The site on this target, the integron cassette protein VCH-CASS1 chain domain-containing protein from Bacteroidota, poses a mixed chemical problem. Its V74 and L75 offer nonpolar side chains beside polar backbone groups, while E64, E67 and E86 add negative charge. A binder has to cover the greasy surface without leaving polar groups buried and unpaired.

The binder here is a nanobody, numbered sequentially along its chain, as is the target. All structures and binding effects below are computed predictions, not measurements.

Target sequence: MDRADHHAGNVEGVSLALLGAIVWKSDKEIEVREYNGSPANMIWFWVDGNRYAMSYNHSTEQIELKERTHKGGVLHSFDNTTSYQEIIEIFNNL

Starting nanobody: QVQLVESGGGLVQPGGSLRLSCAASGFTVSDAVFNWYRQVPGQGLEWVTSITYDGTLYYADSVKGRFTVSRDNPKSTVSLQMNSLKPEDTGVYYCMAVPREYYGKKHWGQGTQVTVSS

Structure prediction before any mutation:
């Protein structure tokens, strides 16, 4: 997660807000894994029995929220234009 | 109100092609993530492909190189071109949209049947 702040200026601010939202909503341990050849930029968390994956996409310079795994359906993409209010509403709808 | 209507399904022989269409209304199509899912007989719902706000494309490993998703924002449609179809591609294909203005809420179409059989 935090490695994205050094390489992806388009998501530095939003990544901090997303981490806060994950900690706020997660009801189980939050899992972080280093991706092969990249800094740790994948996180898994649980809300109300549902698993989600969040990862940084270097090509789009956005953070993506996906169902279950990093190879699941895409629910949302985030960058520094995403407001904290949008993040709150998104996490309330998980 | 959000509405998604899939079309273009049908019966096709192995190796054939189909083009599915998802007509969308009730939201800003360019500001939504679209996913295609399929319900395969004897299995649960399987994710197939995604197209994000900026046009980034994702594909399940089982369809890479054979399927292509695209979006036509002026026509408010998302299309799925399916080539080199196999019997295991048989199923009901659903369009699912996640409009940004609905804050991550999923919206589903009714589905369209694709049958790949001799």
């Amino acid at each position: 997660m935090d490695r994205a702040d050094h390489h992806a200026g388009n998501v530095e601010g939003v990544s901090l807000a997303l981490l806060g939202a994950i900690v706020w909503k997660s009801d189980k341990e939050i899992e972080v894994r280093e991706y092969n050849g990249s800094p740790a930029n994948m996180i898994w968390f649980w809300v109300d029995g549902n698993r989600y994956a969040m990862s940084y996409n270097h090509s789009t310079e956005q953070i993506e929220l996906k169902e279950r795994t990093h190879k699941g359906g895409v629910l949302h993409s985030f960058d520094n234009t995403t407001s904290y209010q949008e993040i709150i509403e998104i996490f309330n709808n998980l | 109100q959000v509405q998604l209507v899939e079309s273009g399904g049908g019966l096709v022989q192995p190796g054939g092609s189909l083009r599915l269409s998802c007509a969308a209304s009730g939201f800003t199509v360019s500001d939504a993530v679209f996913n295609w899912y399929r319900q395969v007989p004897g299995q649960g719902l399987e994710w197939v492909t995604s197209i994000t706000y900026d046009g980034t494309l994702y594909y399940a490993d089982s369809v890479k190189g054979r399927f292509t998703v695209s979006r036509d924002n002026p026509k408010s449609t998302v299309s799925l071109q399916m080539n080199s179809l196999k019997p295991e591609d048989t199923g009901v294909y659903y369009c699912m949209a996640v409009p940004r203005e609905y804050y991550g809420k999923k919206h589903w179409g009714q589905g369209t049947q694709v049958t790949v059989s001799s």

## Design 1: positions 52, 58 and 96

The substitutions are T to L at position 52, Y to I at 58 and M to I at 96. Binder Y58 hydrogen-bonds to target N57 and E64 and rests against V74, while the other two only graze the target. The predicted effect is strongly negative, with no reliable pose. Losing the tyrosine's hydrogen bonds is a plausible cause, though not an isolated one.

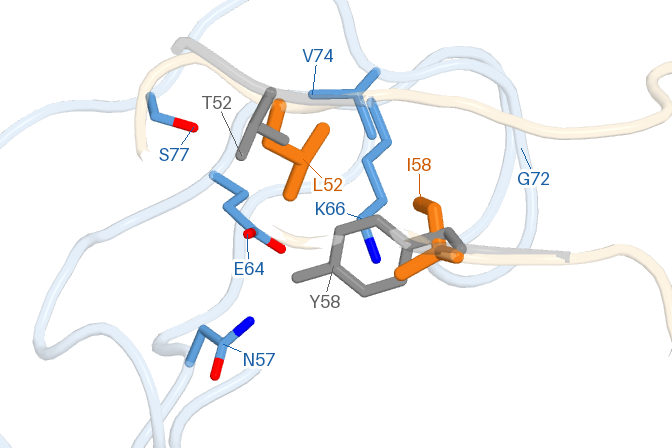
Y to I at 58 and T to L at 52, overlaid on the earlier pose near target N57, E64 and V74, with old side chains gray, new ones orange and target residues blue. The close-ups each come from a single predicted structure, whose polar contacts are dashed; the text counts only contacts that most of the models share.

## Design 2: position 98

V to T at position 98 alters a CDR3 residue lying against target L75. This is predicted to boost binding and becomes the best design so far. Threonine hydrogen-bonds to the L75 backbone and contacts target H76, although binder Y53 loses its bond to H76. It probably helps by keeping valine's branched shape while satisfying a backbone group.

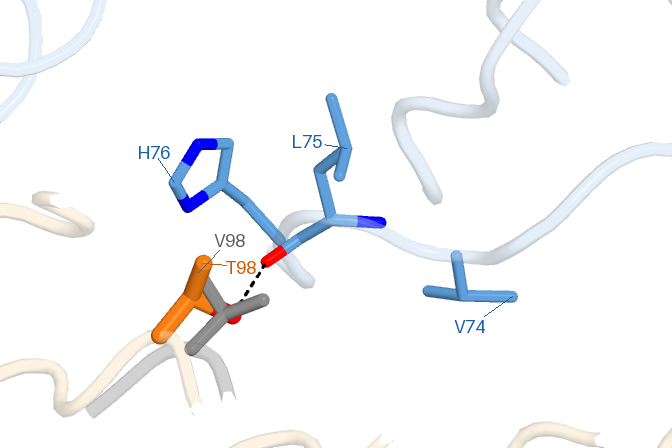
V to T at 98, beside target V74, L75 and H76.

## Design 3: positions 54 and 100

This design combines D to L at position 54, which touches target T60, with R to D at 100, which hydrogen-bonds to target T81 and forms a salt bridge with E86. Affinity is expected to fall sharply, and no dependable pose emerges. The likely culprit is a negative charge now facing E86.

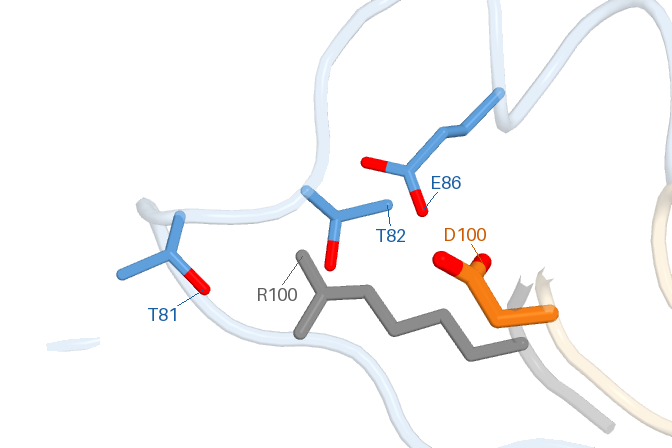
R to D at 100, overlaid on the earlier pose near target T81 and E86.

## Design 4: positions 33 and 56

V to I at position 33 comes with T to V at 56. The first sits against target V74 and L75; the second skims N57 and T60. The pair is expected to enhance affinity, and both carry forward. Binder I33 contacts target V74 and H76, while V56 stays peripheral. Better filling by isoleucine is plausible, but neither substitution is tested alone.

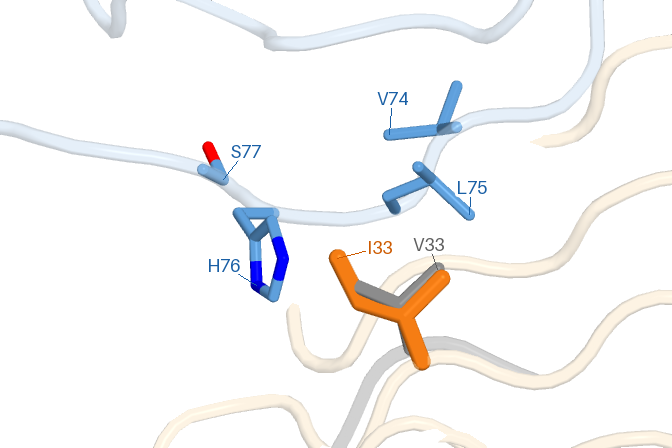
V to I at 33, beside target V74, L75 and H76.

## Design 5: position 58

Y to L at position 58 replaces the side chain that hydrogen-bonds to target N57 and E64 and covers V74. The design is predicted to bind much more weakly. Leucine only brushes E64 and V74. Nonpolar bulk apparently cannot replace the ring's reach and its hydroxyl, which also fits design 1.

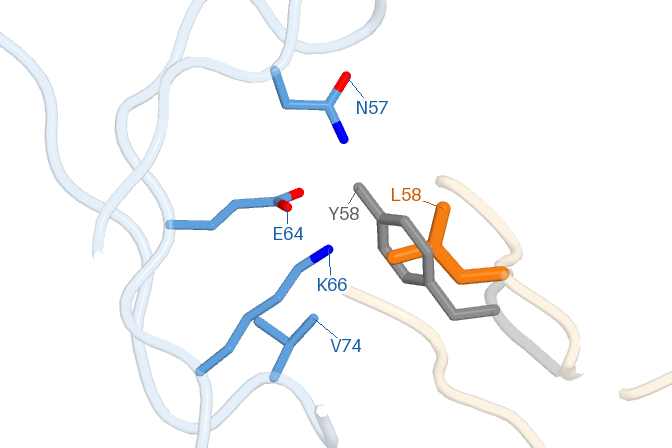
Y to L at 58, near target N57, E64 and V74.

## Design 6: positions 53 and 54

Y to T at position 53 accompanies D to Y at 54. The old residues hydrogen-bond to the target's S77 backbone and Q62, respectively. Predicted binding is about unchanged, so neither is kept. Binder T53 hardly reaches S77, and Y54 lies against target T60 and Q62. Either those bonds matter little or the new packing compensates.

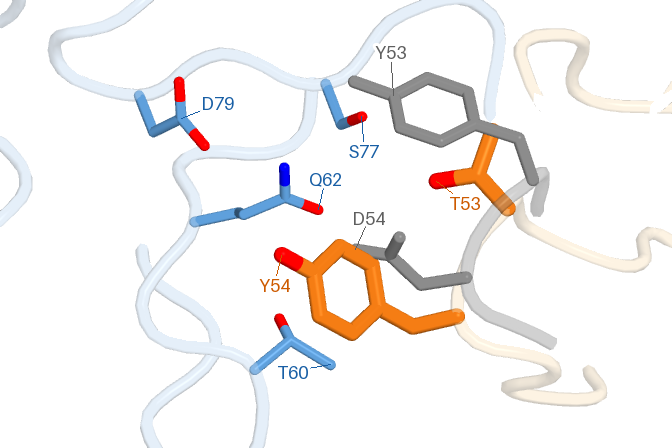
Y to T at 53 and D to Y at 54, near target T60, Q62 and S77.

## Design 7: position 102

Y to F at position 102 removes a hydroxyl from a residue that just grazes target N93. The predicted effect is neutral, and tyrosine stays. Phenylalanine is equally remote, suggesting the hydroxyl contributes little.

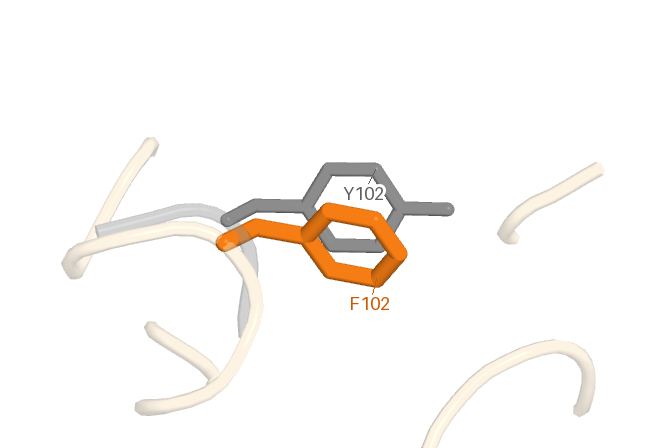
Y to F at 102, with no target residue close enough to draw.

## Design 8: position 35

N to M at position 35 changes a CDR1 residue that hydrogen-bonds to the backbone of target V74. This is predicted to diminish binding greatly, leaving no credible pose. Methionine is longer and lacks the amide, so it may both crowd the strand and leave its backbone unpaired.

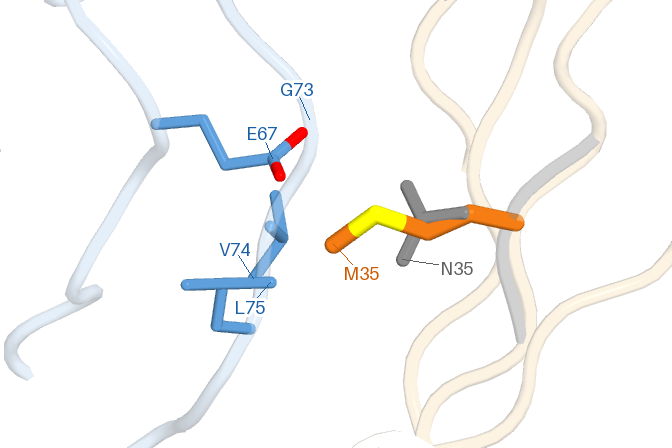
N to M at 35, overlaid on the earlier pose near target G73 and V74.

## Design 9: position 53

Y to F at position 53 alters the residue that leans on target S77 and hydrogen-bonds to its backbone. Expected affinity holds steady, and the substitution is not adopted. Phenylalanine keeps the packing without the bond, which therefore seems dispensable.

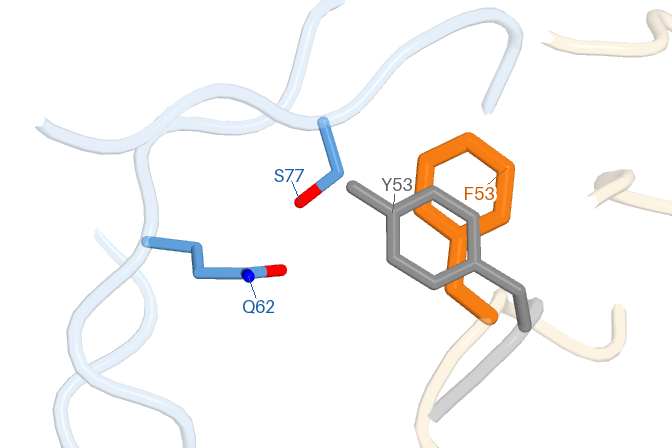
Y to F at 53, near target Q62 and S77.

## Design 10: positions 98, 100 and 103

The substitutions are T to I at position 98, R to N at 100 and Y to F at 103. The old residues respectively bond to the target's L75 backbone, pair with E86, and lie along E86 and E89 with a backbone bond to N93. The result is expected to be a far weaker binder. Binder F103 preserves tyrosine's contacts, but I98 merely presses against L75 and N100 loses the salt bridge. Those polar losses are the likelier causes.

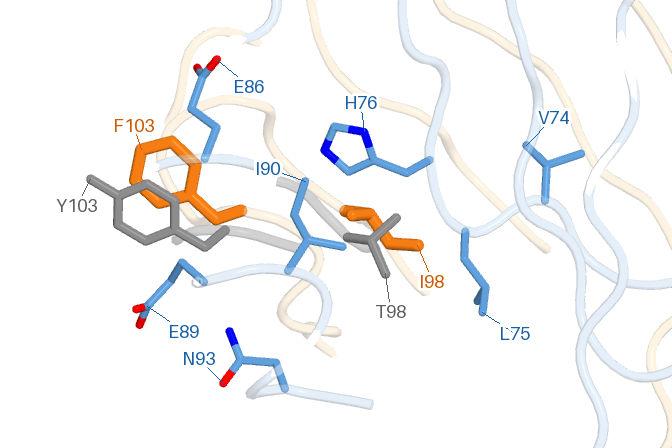
T to I at 98 and Y to F at 103, near target L75, E86, E89 and N93.

## Design 11: positions 56 and 100

V to L at position 56, marginally touching target N57 and T60, joins R to D at 100, the partner of target E86. The predicted effect is severely negative, and the pose becomes uncertain. Sharing this charge reversal with design 3 strengthens the case for repulsion from E86.

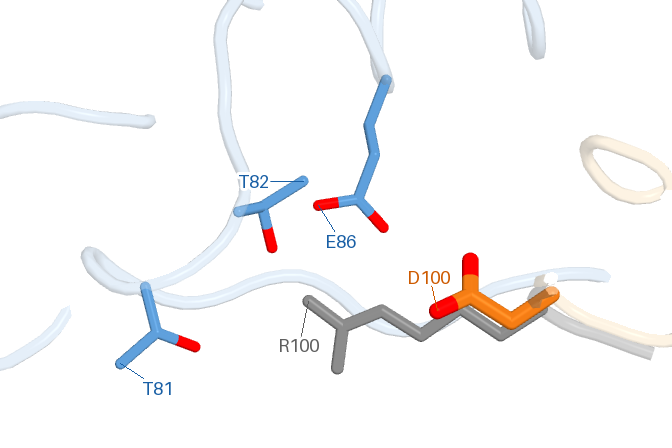
R to D at 100, overlaid on the earlier pose near target T81, T82 and E86.

## Design 12: positions 50 and 103

S to W at position 50 is paired with Y to T at 103. The serine touches target V74 and bonds to its backbone; the tyrosine lies along the helix at target E86 and E89. Predicted binding drops steeply, with no trustworthy pose. Tryptophan may not fit, and threonine may cover too little helix; the two effects cannot be separated.

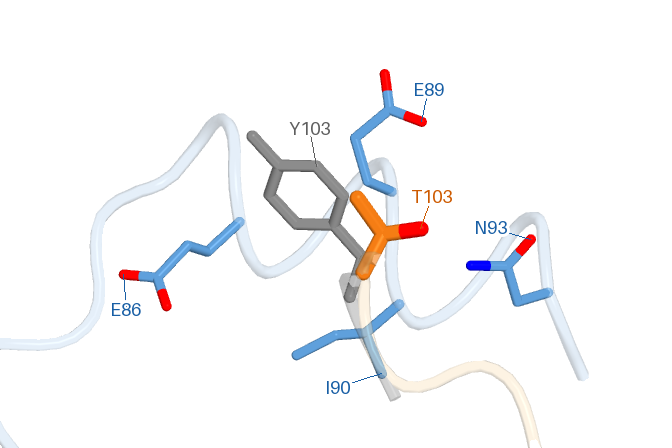
Y to T at 103, overlaid on the earlier pose near target E86, E89 and N93.

## Design 13: positions 33 and 98

I to L at position 33 and T to S at 98 alter residues that contact target V74 and H76 and bond to the L75 backbone, respectively. The pair is expected to reduce affinity greatly, and no pose is well supported. Serine retains a hydroxyl, so shape may be the issue: both substitutions remove a branch next to the backbone.

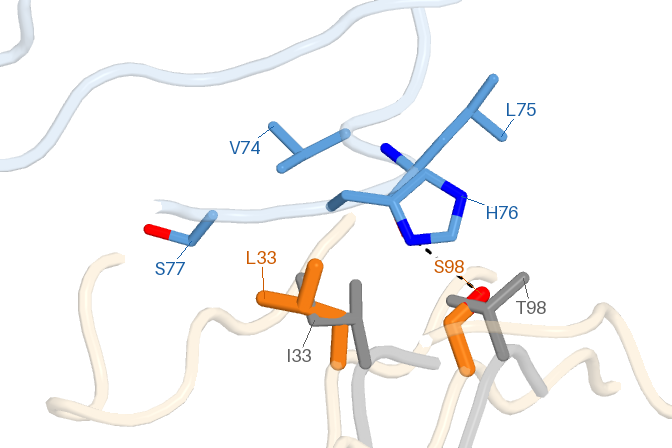
I to L at 33 and T to S at 98, near target V74, L75 and H76.

## Design 14: position 54

D to S at position 54 shortens a residue hydrogen-bonded to target Q62. The design is predicted to bind about as well as before and is set aside. Serine makes only faint contact with target T60 and Q62, so the bond appears to add little.

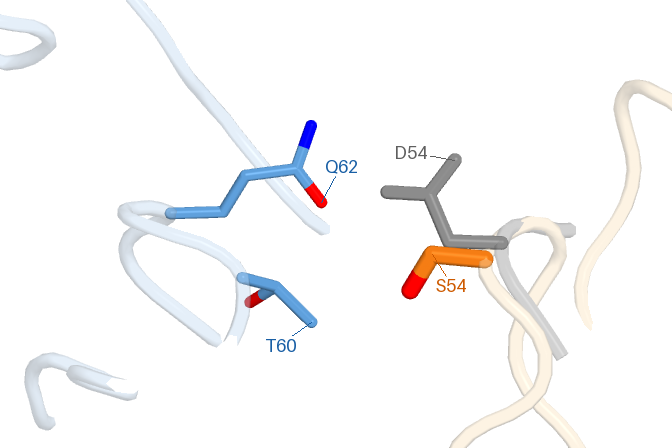
D to S at 54, near target T60 and Q62.

## Design 15: positions 53 and 104

Y to K at position 53, against target S77, comes with G to R at 104, which scarcely meets target H76. Together they are predicted to diminish binding. Binder K53 bonds to target Q62 and S77, and R104 gains contacts including a salt bridge with E86. However, binder Y103 loses its E86 contact and N93 bond, so arginine may be displacing a useful neighbour.

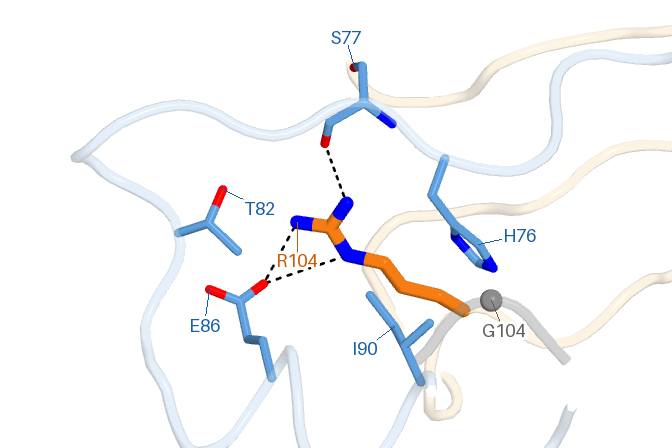
G to R at 104, near target H76, S77, E86 and I90.

## Design 16: positions 53, 54 and 102

This design makes Y to Q at position 53, D to V at 54 and Y to L at 102. The old residues bond to target S77, bond to Q62 and graze N93, respectively. It is predicted to bind more tightly and becomes the best design so far. Binder Q53 hydrogen-bonds to S77, V54 settles against target T60, and L102 stays marginal. These modest changes do not reveal which substitution helps.

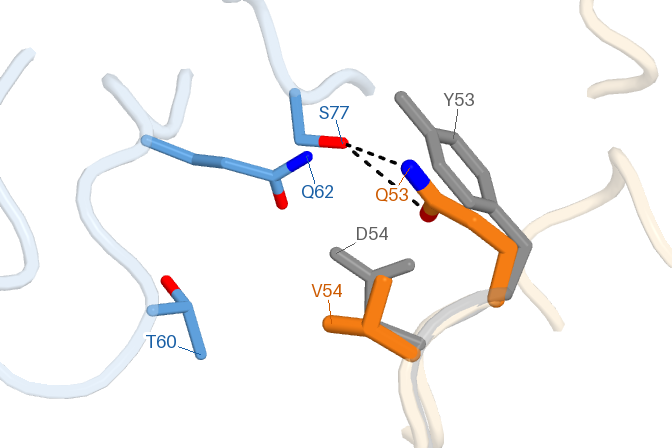
Y to Q at 53 and D to V at 54, near target T60, Q62 and S77.

## Design 17: positions 35, 50 and 100

The substitutions are N to L at position 35, S to V at 50 and R to Y at 100. The first two residues bond to the target's V74 backbone, and the arginine holds T81 and E86. Expected affinity falls drastically, without a convincing pose. Any of these polar losses could be responsible.

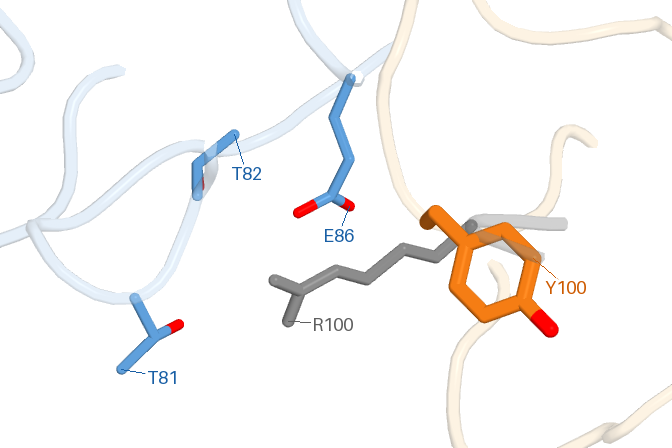
R to Y at 100, overlaid on the earlier pose near target T81 and E86.

## Design 18: positions 35, 104 and 105

N to F at position 35, partner of the target's V74 backbone, joins G to T at 104 and K to R at 105, both lightly touching the target. The design is expected to be a much weaker binder, and its placement is unresolved. Given design 8, losing the asparagine could suffice to explain this.

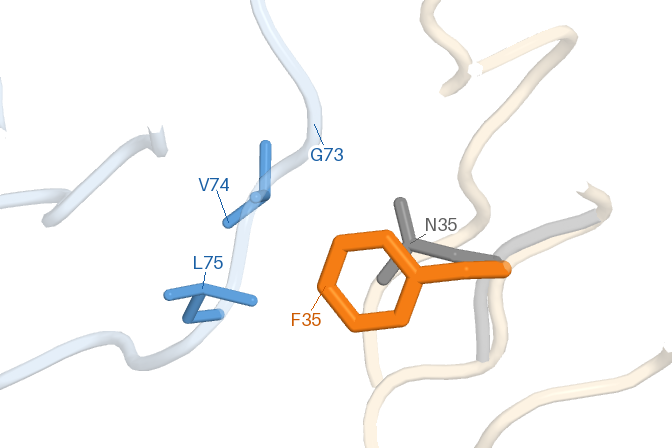
N to F at 35, overlaid on the earlier pose near target G73, V74 and L75.

## Design 19: positions 53 and 100

Q to H at position 53, bonded to target S77, accompanies R to N at 100, bonded to target T81 and E86. The predicted effect is negative. Binder H53 only skims target Q62 and S77, while N100 makes no lasting contact. Since position 53 tolerates several residues, the missing arginine probably matters more.

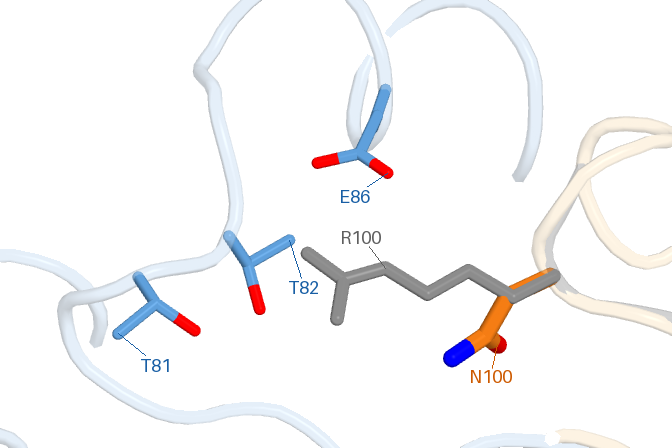
R to N at 100, near target T81, T82 and E86.

## What the target wants

Design 16 is the best overall and is predicted to bind far more tightly than the start. It carries I33, Q53, V54, V56, T98 and L102.

Final nanobody: QVQLVESGGGLVQPGGSLRLSCAASGFTVSDAIFNWYRQVPGQGLEWVTSITQVGVLYYADSVKGRFTVSRDNPKSTVSLQMNSLKPEDTGVYYCMATPRELYGKKHWGQGTQVTVSS

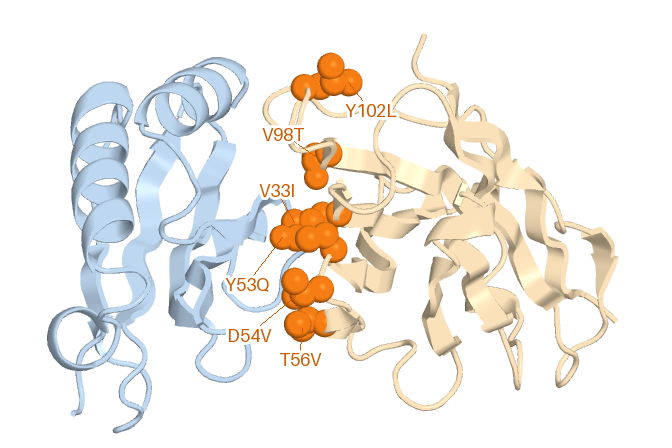
The final complex, with the target pale blue, the binder pale orange and side chains that differ from the start as orange spheres.

The predictions favor compact polar side chains against the target's V74 and L75 backbone: binder N35, S50 and T98, with branched I33 packing alongside. They also favor binder Y58, whose ring and hydroxyl span target V74, N57 and E64, and binder R100 opposite target T81 and E86. Single substitutions support N35, Y58 and T98; the evidence for the others comes from combinations.

An aromatic residue at binder position 103 covers the target helix. Binder Y37 and K106 engage target E67, and W47 covers G72 and G73, though these three are never varied. Binder positions 53, 54 and 102 are more permissive.

The predictions argue against nonpolar replacements at binder position 35, aliphatic ones at 58, negative charge facing target E86, and new contacts gained at the expense of established ones.